Target, a baseplate wedge protein from an unclassified Caudoviricetes phage (possibly a single domain of it): MFERFFKMSLLNDTFDDSGYGHEDFKTVIEDHLPILSRADNIDQVINVAPIDAARWEYDFSGLLRFLGVQPQYHWATMRVNGLRSADEYRSDLIQIKIPSKEVIDRLYNYYNTVIRKSAG

Starting design, an 89-residue minibinder: PSPEKLEHLEILVRQLALVFRNLVRAGASDDRKKEMLEEAIVAYFKPMGLGEVTKEDKEVLKKYVKEYVKENGGSELEFQRFAFAVLNN

Predicted structure:
């Protein structure tokens, strides 16, 4: 009982999502970076106060959580902003591009329908 | 096709190659390989807002498959054969 509750709580805080963190889906995201980076596919650009940028330096996932970005969108957001890992974040990057959740979800549905099916 | 659609079609070829590689790895039949490649094309167009698959789209895709194979080597010739079988219908 306690272990199940603890794991559920941990998943709520740091959970990357049920499948969005899978390496095959990350490949789908990588192939579509030019599409996701188009201005019409950026939902918003968030201007981060310098003090907050400094606070989350080397921890882009923490910054994204602070900004209200759901964990399943963290990888795509990281890549759209030119980062290959959360620890590459530097506080001089204060304009954070948030790619379209709708486009990311459409890519996931395609991945889940076709790519996963072809593997198995 | 618009420049945006052409970019999607180029990406789609890389996706089709991935689908084909997965099917080969899984030991899929020739019929299943063709079925899944056709399904992948249709399943990609709809969520990406590309409309219906046209004859012109298929010709562009065949061109991009040839370019993909040229860039990635002769090991992809089986992928090309199956992709062309699907796209020529």
């Amino acid at each position: 009982m306690f272990e199940r509750f603890f794991k559920m709580s941990l998943l709520n805080d740091t959970f990357d999502d049920s499948g969005y963190g899978h390496e095959d889906f990350k490949t789908v995201i990588e192939d579509h970076l030019p599409i996701l980076s188009r201005a019409d596919n950026i939902d918003q650009v968030i201007n981060v106060a310098p003090i907050d940028a400094a606070r989350w330096e080397y921890d882009f996932s923490g910054l994204l959580r602070f900004l209200g970005v759901q964990p399943q969108y963290h990888w795509a957001t990281m890549r759209v902003n030119g980062l290959r890992s959360a620890d590459e974040y530097r506080s001089d990057l204060i304009q954070i591009k948030i790619p379209s959740k709708e486009v990311i979800d459409r890519l996931y549905n395609y991945y889940n329908t076709v790519i996963r099916k072809s593997a198995g | 096709p618009s420049p945006e659609k052409l970019e999607h079609l180029e990406i789609l070829v890389r996706q089709l190659a991935l689908v084909f590689r997965n099917l080969v790895r899984a030991g899929a039949s020739d019929d299943r390989k063709k079925e899944m490649l056709e399904e992948a094309i249709v399943a990609y167009f709809k969520p990406m807002g590309l409309g219906e698959v046209t004859k012109e789209d298929k010709e562009v895709l065949k061109k991009y498959v040839k370019e993909y194979v040229k860039e990635n080597g002769g090991s992809e010739l089986e992928f090309q054969r199956f992709a062309f079988a699907v796209l020529n219908n």

The site was largely helical and had two parts: one around target H32, I35 and the loop residue R38, and another running from target R106 to A119. The binder's first helix reached across both, while its second lay mainly along the latter. All structures and binding outcomes here were predicted by computer, and none was measured experimentally. Each variant was built on, and compared with, the best design so far, called the template.

## H8F

H8, on the binder's first helix, rested against target I35. With phenylalanine there, the design was a better predicted binder. F8 kept the same partner, and its nonpolar ring probably suited the isoleucine better than the polar imidazole had. The change was carried forward.

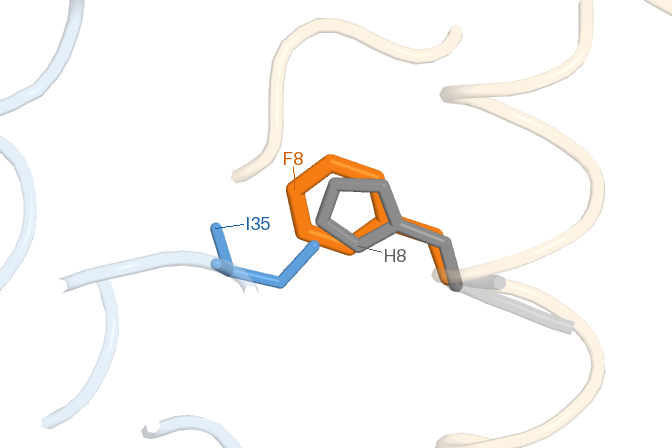
H8F beside target I35, with the old side chain in gray, the new one in orange and target residues in blue. Here and below, any dashes link polar atoms that lie close in one sampled model; the text counts only contacts that most of the models share.

## R32I

Binder R32, on the second helix, only grazed target K117. The isoleucine variant was predicted to bind worse and was dropped. I32 made no consistent contact with the target, perhaps because this position needed a long, polar side chain to reach it.

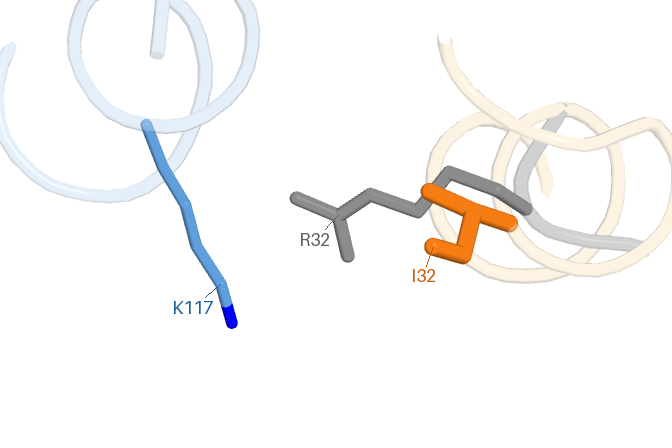
R32I with target K117.

## A40I

Binder A40, on the second helix, lightly touched target Y110 and V114. Isoleucine made for a poorer predicted binder, and alanine stayed. I40 pressed against both residues, but binder L18 lost target I115 and binder N22 lost target A119. The added bulk may have propped the first helix away from the site.

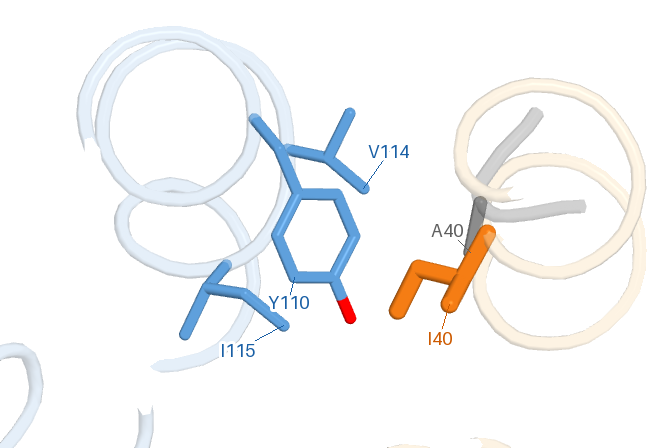
A40I with target Y110, V114 and I115.

## A43V

One turn along, binder A43 also brushed target Y110 and V114. The valine variant was predicted to bind about as well as the template, which was retained. V43 met target Y110, T113 and V114, so there seemed to be room for it, though the extra contact brought no evident benefit.

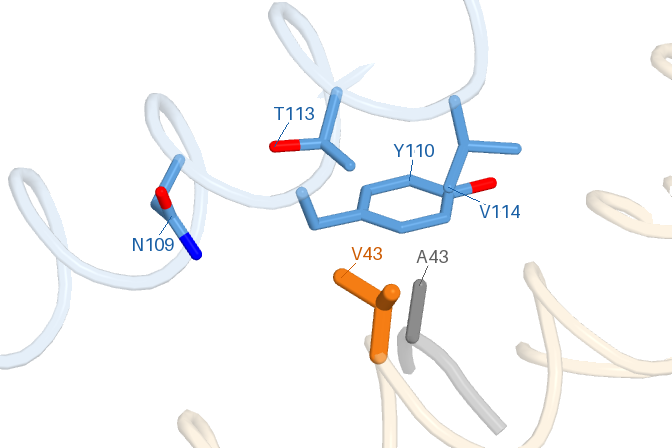
A43V with target N109, Y110, T113 and V114.

## E7Q

E7, on the binder's first helix, lay against target I35 and formed a salt bridge with target R38. Glutamine left predicted binding essentially unchanged and was not adopted. Q7 kept I35 but gave up the salt bridge, and binder E4 no longer rested against R38. The ion pair at position 7 apparently contributed little.

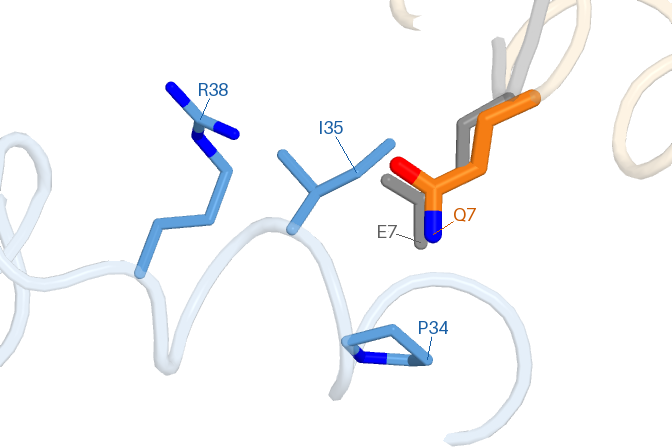
E7Q with target P34, I35 and R38.

## E39W

Binder E39, on the second helix, formed a salt bridge with target K117. Tryptophan in its place gave a poorer predicted binder, which was set aside. W39 leaned on target V114 instead, and this nonpolar contact seemingly did not repay the lost charge pairing.

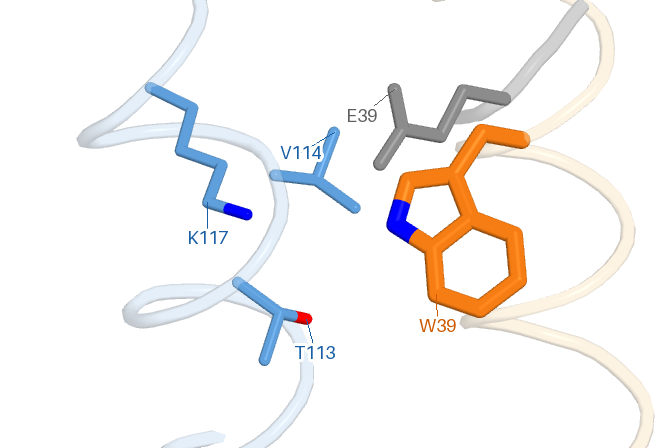
E39W with target T113, V114 and K117.

## V19F

Binder V19, on the first helix, sat against target S118. With phenylalanine the design was predicted to bind worse, so valine remained. F19 reached target V114, I115 and S118, and binder A43 gained V114. However, binder L18 lost I115, and distant E4 lost its hold on target R38, suggesting that the ring had shifted the whole helix.

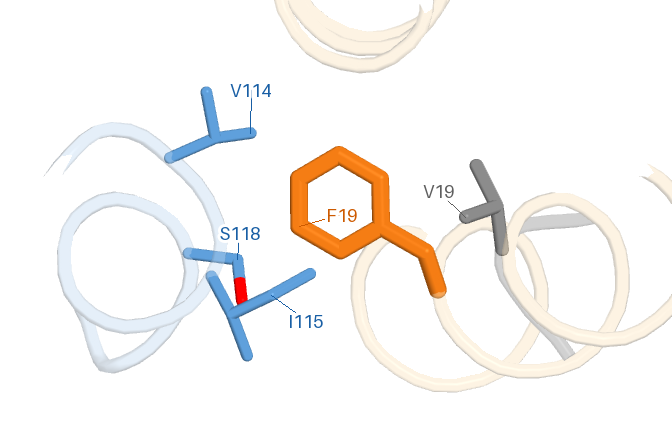
V19F with target V114, I115 and S118.

## P3V

P3, near the binder's N-terminus, had no lasting contact with the target. The valine variant was a poorer predicted binder and was discarded. V3 did not engage the target either, so the contacts left this result unexplained.

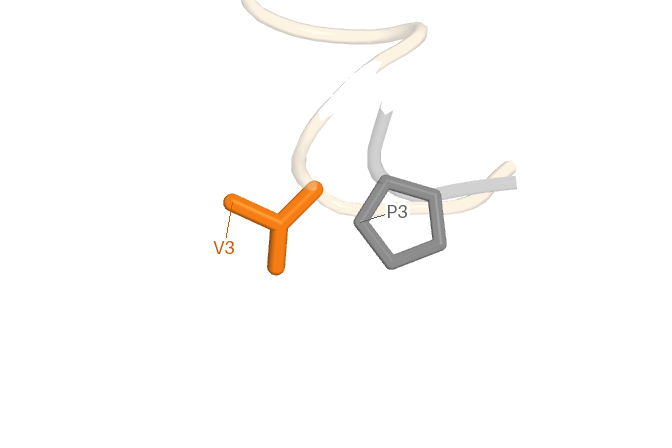
P3V, with no target residue near enough to be drawn.

## V19Y

Binder V19, in contact with target S118, was next changed to tyrosine. This variant was predicted to bind far worse and was not kept. Y19 touched target V114 and S118, but binder L18 lost target I115, and binder N22 lost its hydrogen bond and packing with S118. As with phenylalanine, the ring was probably too large, and the hydroxyl may have added to the crowding.

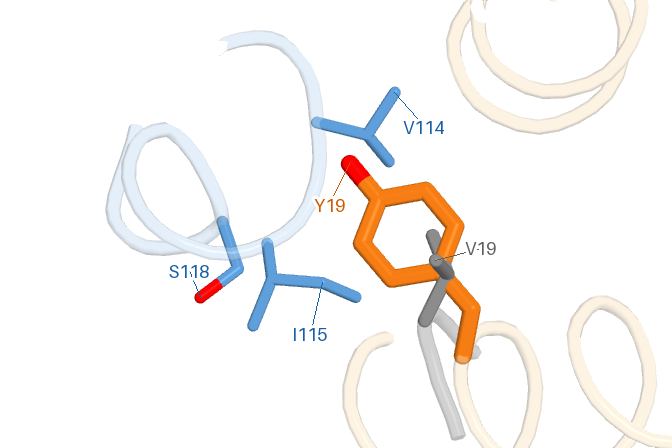
V19Y with target V114, I115 and S118.

## E4Q+N22Q

On the binder's first helix, E4 paired with target R38 while lying near the like charge of target D40. N22 hydrogen-bonded to target S118 and touched A119. Changing both to glutamine produced a poorer predicted binder, and the template stood. Q4 still touched R38 without a salt bridge, and Q22 kept the asparagine's contacts, but binder V19 lost S118. Either the missing charge or the longer amide could have been responsible.

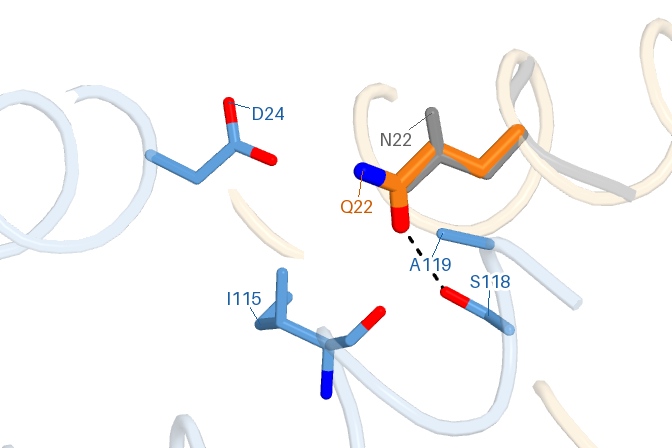
N22Q with target D24, I115, S118 and A119.

## L18F

Binder L18, on the first helix, lay against target I115. The phenylalanine variant was predicted to bind better and became the template. F18 kept I115 and also reached target D24 and T27, so the ring plausibly helped by bridging the two parts of the site.

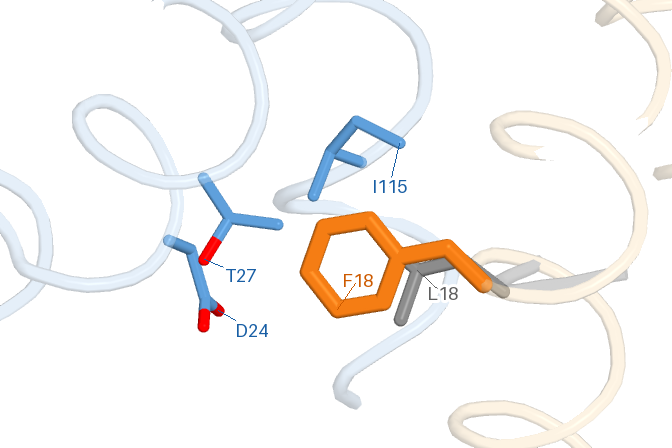
L18F with target D24, T27 and I115.

## Q15D

Binder Q15, midway along the first helix, hydrogen-bonded to target D31 and Y110 and rested against H32 and Y110. Aspartate gave a far poorer predicted binder and was rejected. The binder could not be placed reliably, so no new contacts could be read. A negative charge beside D31, in a partly nonpolar setting, was the likely problem.

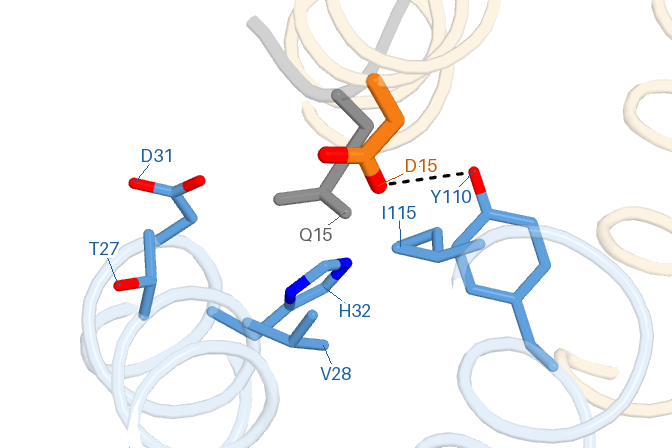
Q15D with target T27, V28, D31, H32, Y110 and I115.

## E7L+V19Y

In the current template, binder E7 touched target I35, and V19 lay by target S118. With leucine and tyrosine at these positions, the design was predicted to bind far worse, and neither was retained. L7 met target P34 and I35, Y19 met V114 and S118, and binder E4 gained a hydrogen bond to target N41. Binder F18, though, lost target D24 and T27. V19Y had already been very costly alone, making it the probable cause and leaving the effect of E7L unknown.

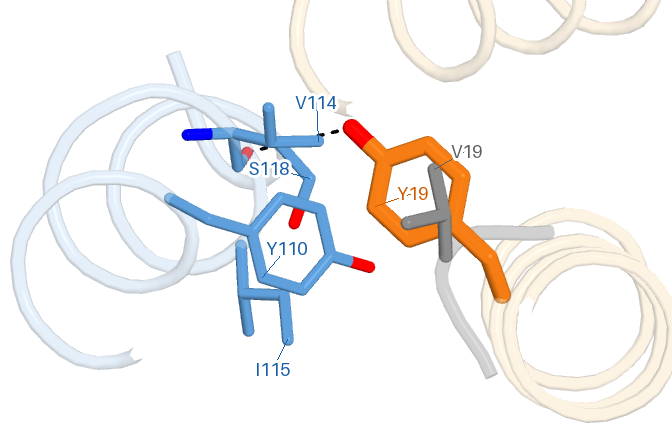
V19Y with target Y110, V114, I115 and S118.

## E7K+Y44V

Binder E7 lay against target I35, while Y44, on the second helix, hydrogen-bonded to target H32 and fitted against H32 and Y110. The double variant was a far poorer predicted binder and went no further. Its position on the target was uncertain. Lysine may have repelled target R38, and valine could hardly span the gap that tyrosine had filled, but the two effects could not be separated.

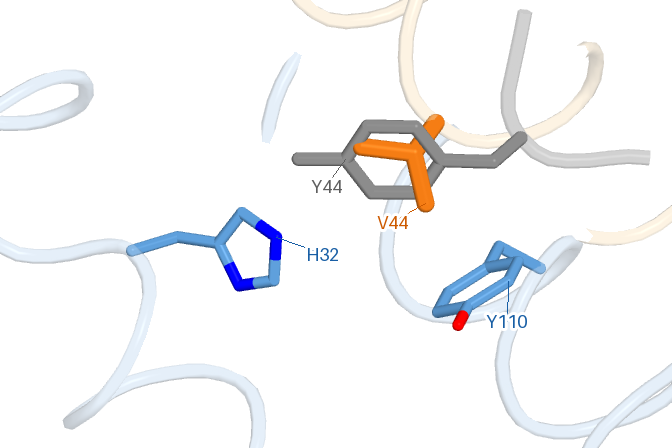
Y44V with target H32 and Y110.

## Q15V+F18L

Binder Q15 hydrogen-bonded to target D31 and Y110, and F18 touched target D24, T27 and I115. Valine at 15, with leucine restored at 18, gave a better predicted binder, which became the template. V15 gave up the hydrogen bonds and nestled against Y110 and I115, while L18 touched D24 and T27. Binder V19 gained I115, N22 gained a hydrogen bond to D24, and A40 a backbone hydrogen bond to Y110, although M48 lost target R106.

This variant differed from the earlier H8F template only by Q15V, so the gain over that design belonged to valine. A compact nonpolar side chain probably let the helices settle more closely. Whether leucine or phenylalanine better suited V15 was not tested.

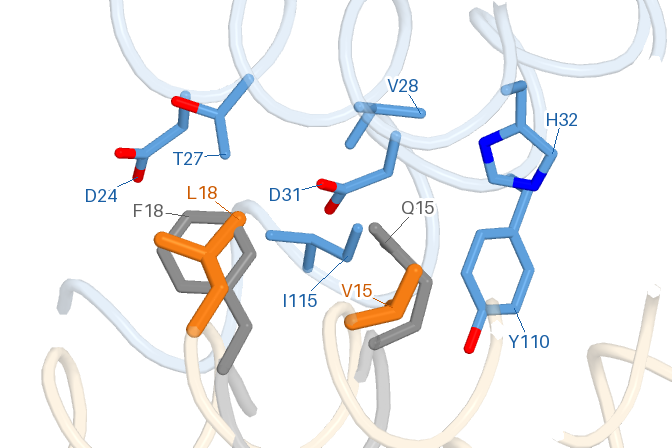
Q15V+F18L with target D24, T27, V28, D31, H32, Y110 and I115.

## I11Y+E39P

Binder I11, on the first helix, sat among target D31, H32 and I35, and E39 paired with target K117. Tyrosine and proline together were predicted to bind far worse, and the template was kept. No dependable binding arrangement emerged. Tyrosine may have overfilled its niche, while proline removed the charge and could have distorted the second helix; neither was tried alone.

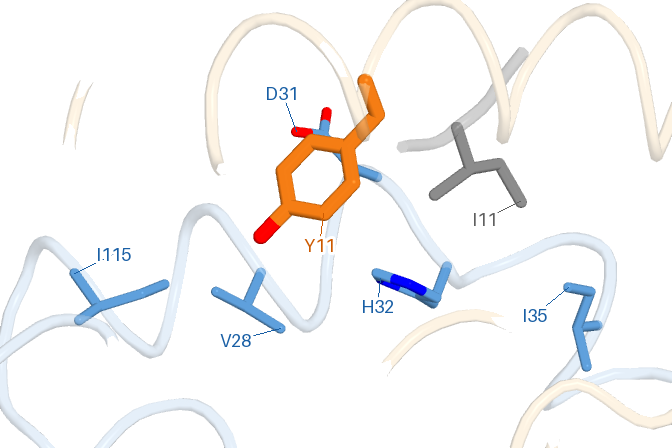
I11Y with target V28, D31, H32, I35 and I115.

## The final design and the target's preferences

The best design carried H8F+Q15V. It was predicted to bind far better than the starting design, with a confidently modelled interface.

Final sequence: PSPEKLEFLEILVRVLALVFRNLVRAGASDDRKKEMLEEAIVAYFKPMGLGEVTKEDKEVLKKYVKEYVKENGGSELEFQRFAFAVLNN

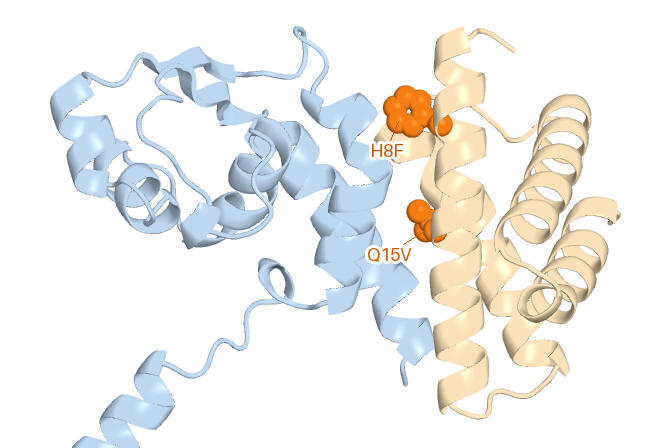
The whole final complex, with the target in pale blue, the binder in pale orange and side chains that differ from the start as orange spheres.

The predictions favored a nonpolar face on the binder's first helix: phenylalanine at 8 against target I35, and compact valines at 15 and 19 against target Y110, I115 and S118. Position 18, near target D24 and T27, accommodated leucine or phenylalanine. On the second helix, they favored a small residue at 40, and R32 and E39 beside target K117. Binder I11, N22 and Y44 also carried the modelled interface, with target H32 or S118 among their partners, though none was changed alone. Glutamine at 7 and valine at 43 made little difference.

The changes to avoid were aspartate at 15, aromatic rings at 19, bulk at 40, replacement of R32 or E39 by hydrophobic residues, and valine in place of P3. Larger side chains helped predicted binding only where they seemed to fit without displacing their neighbours from the target.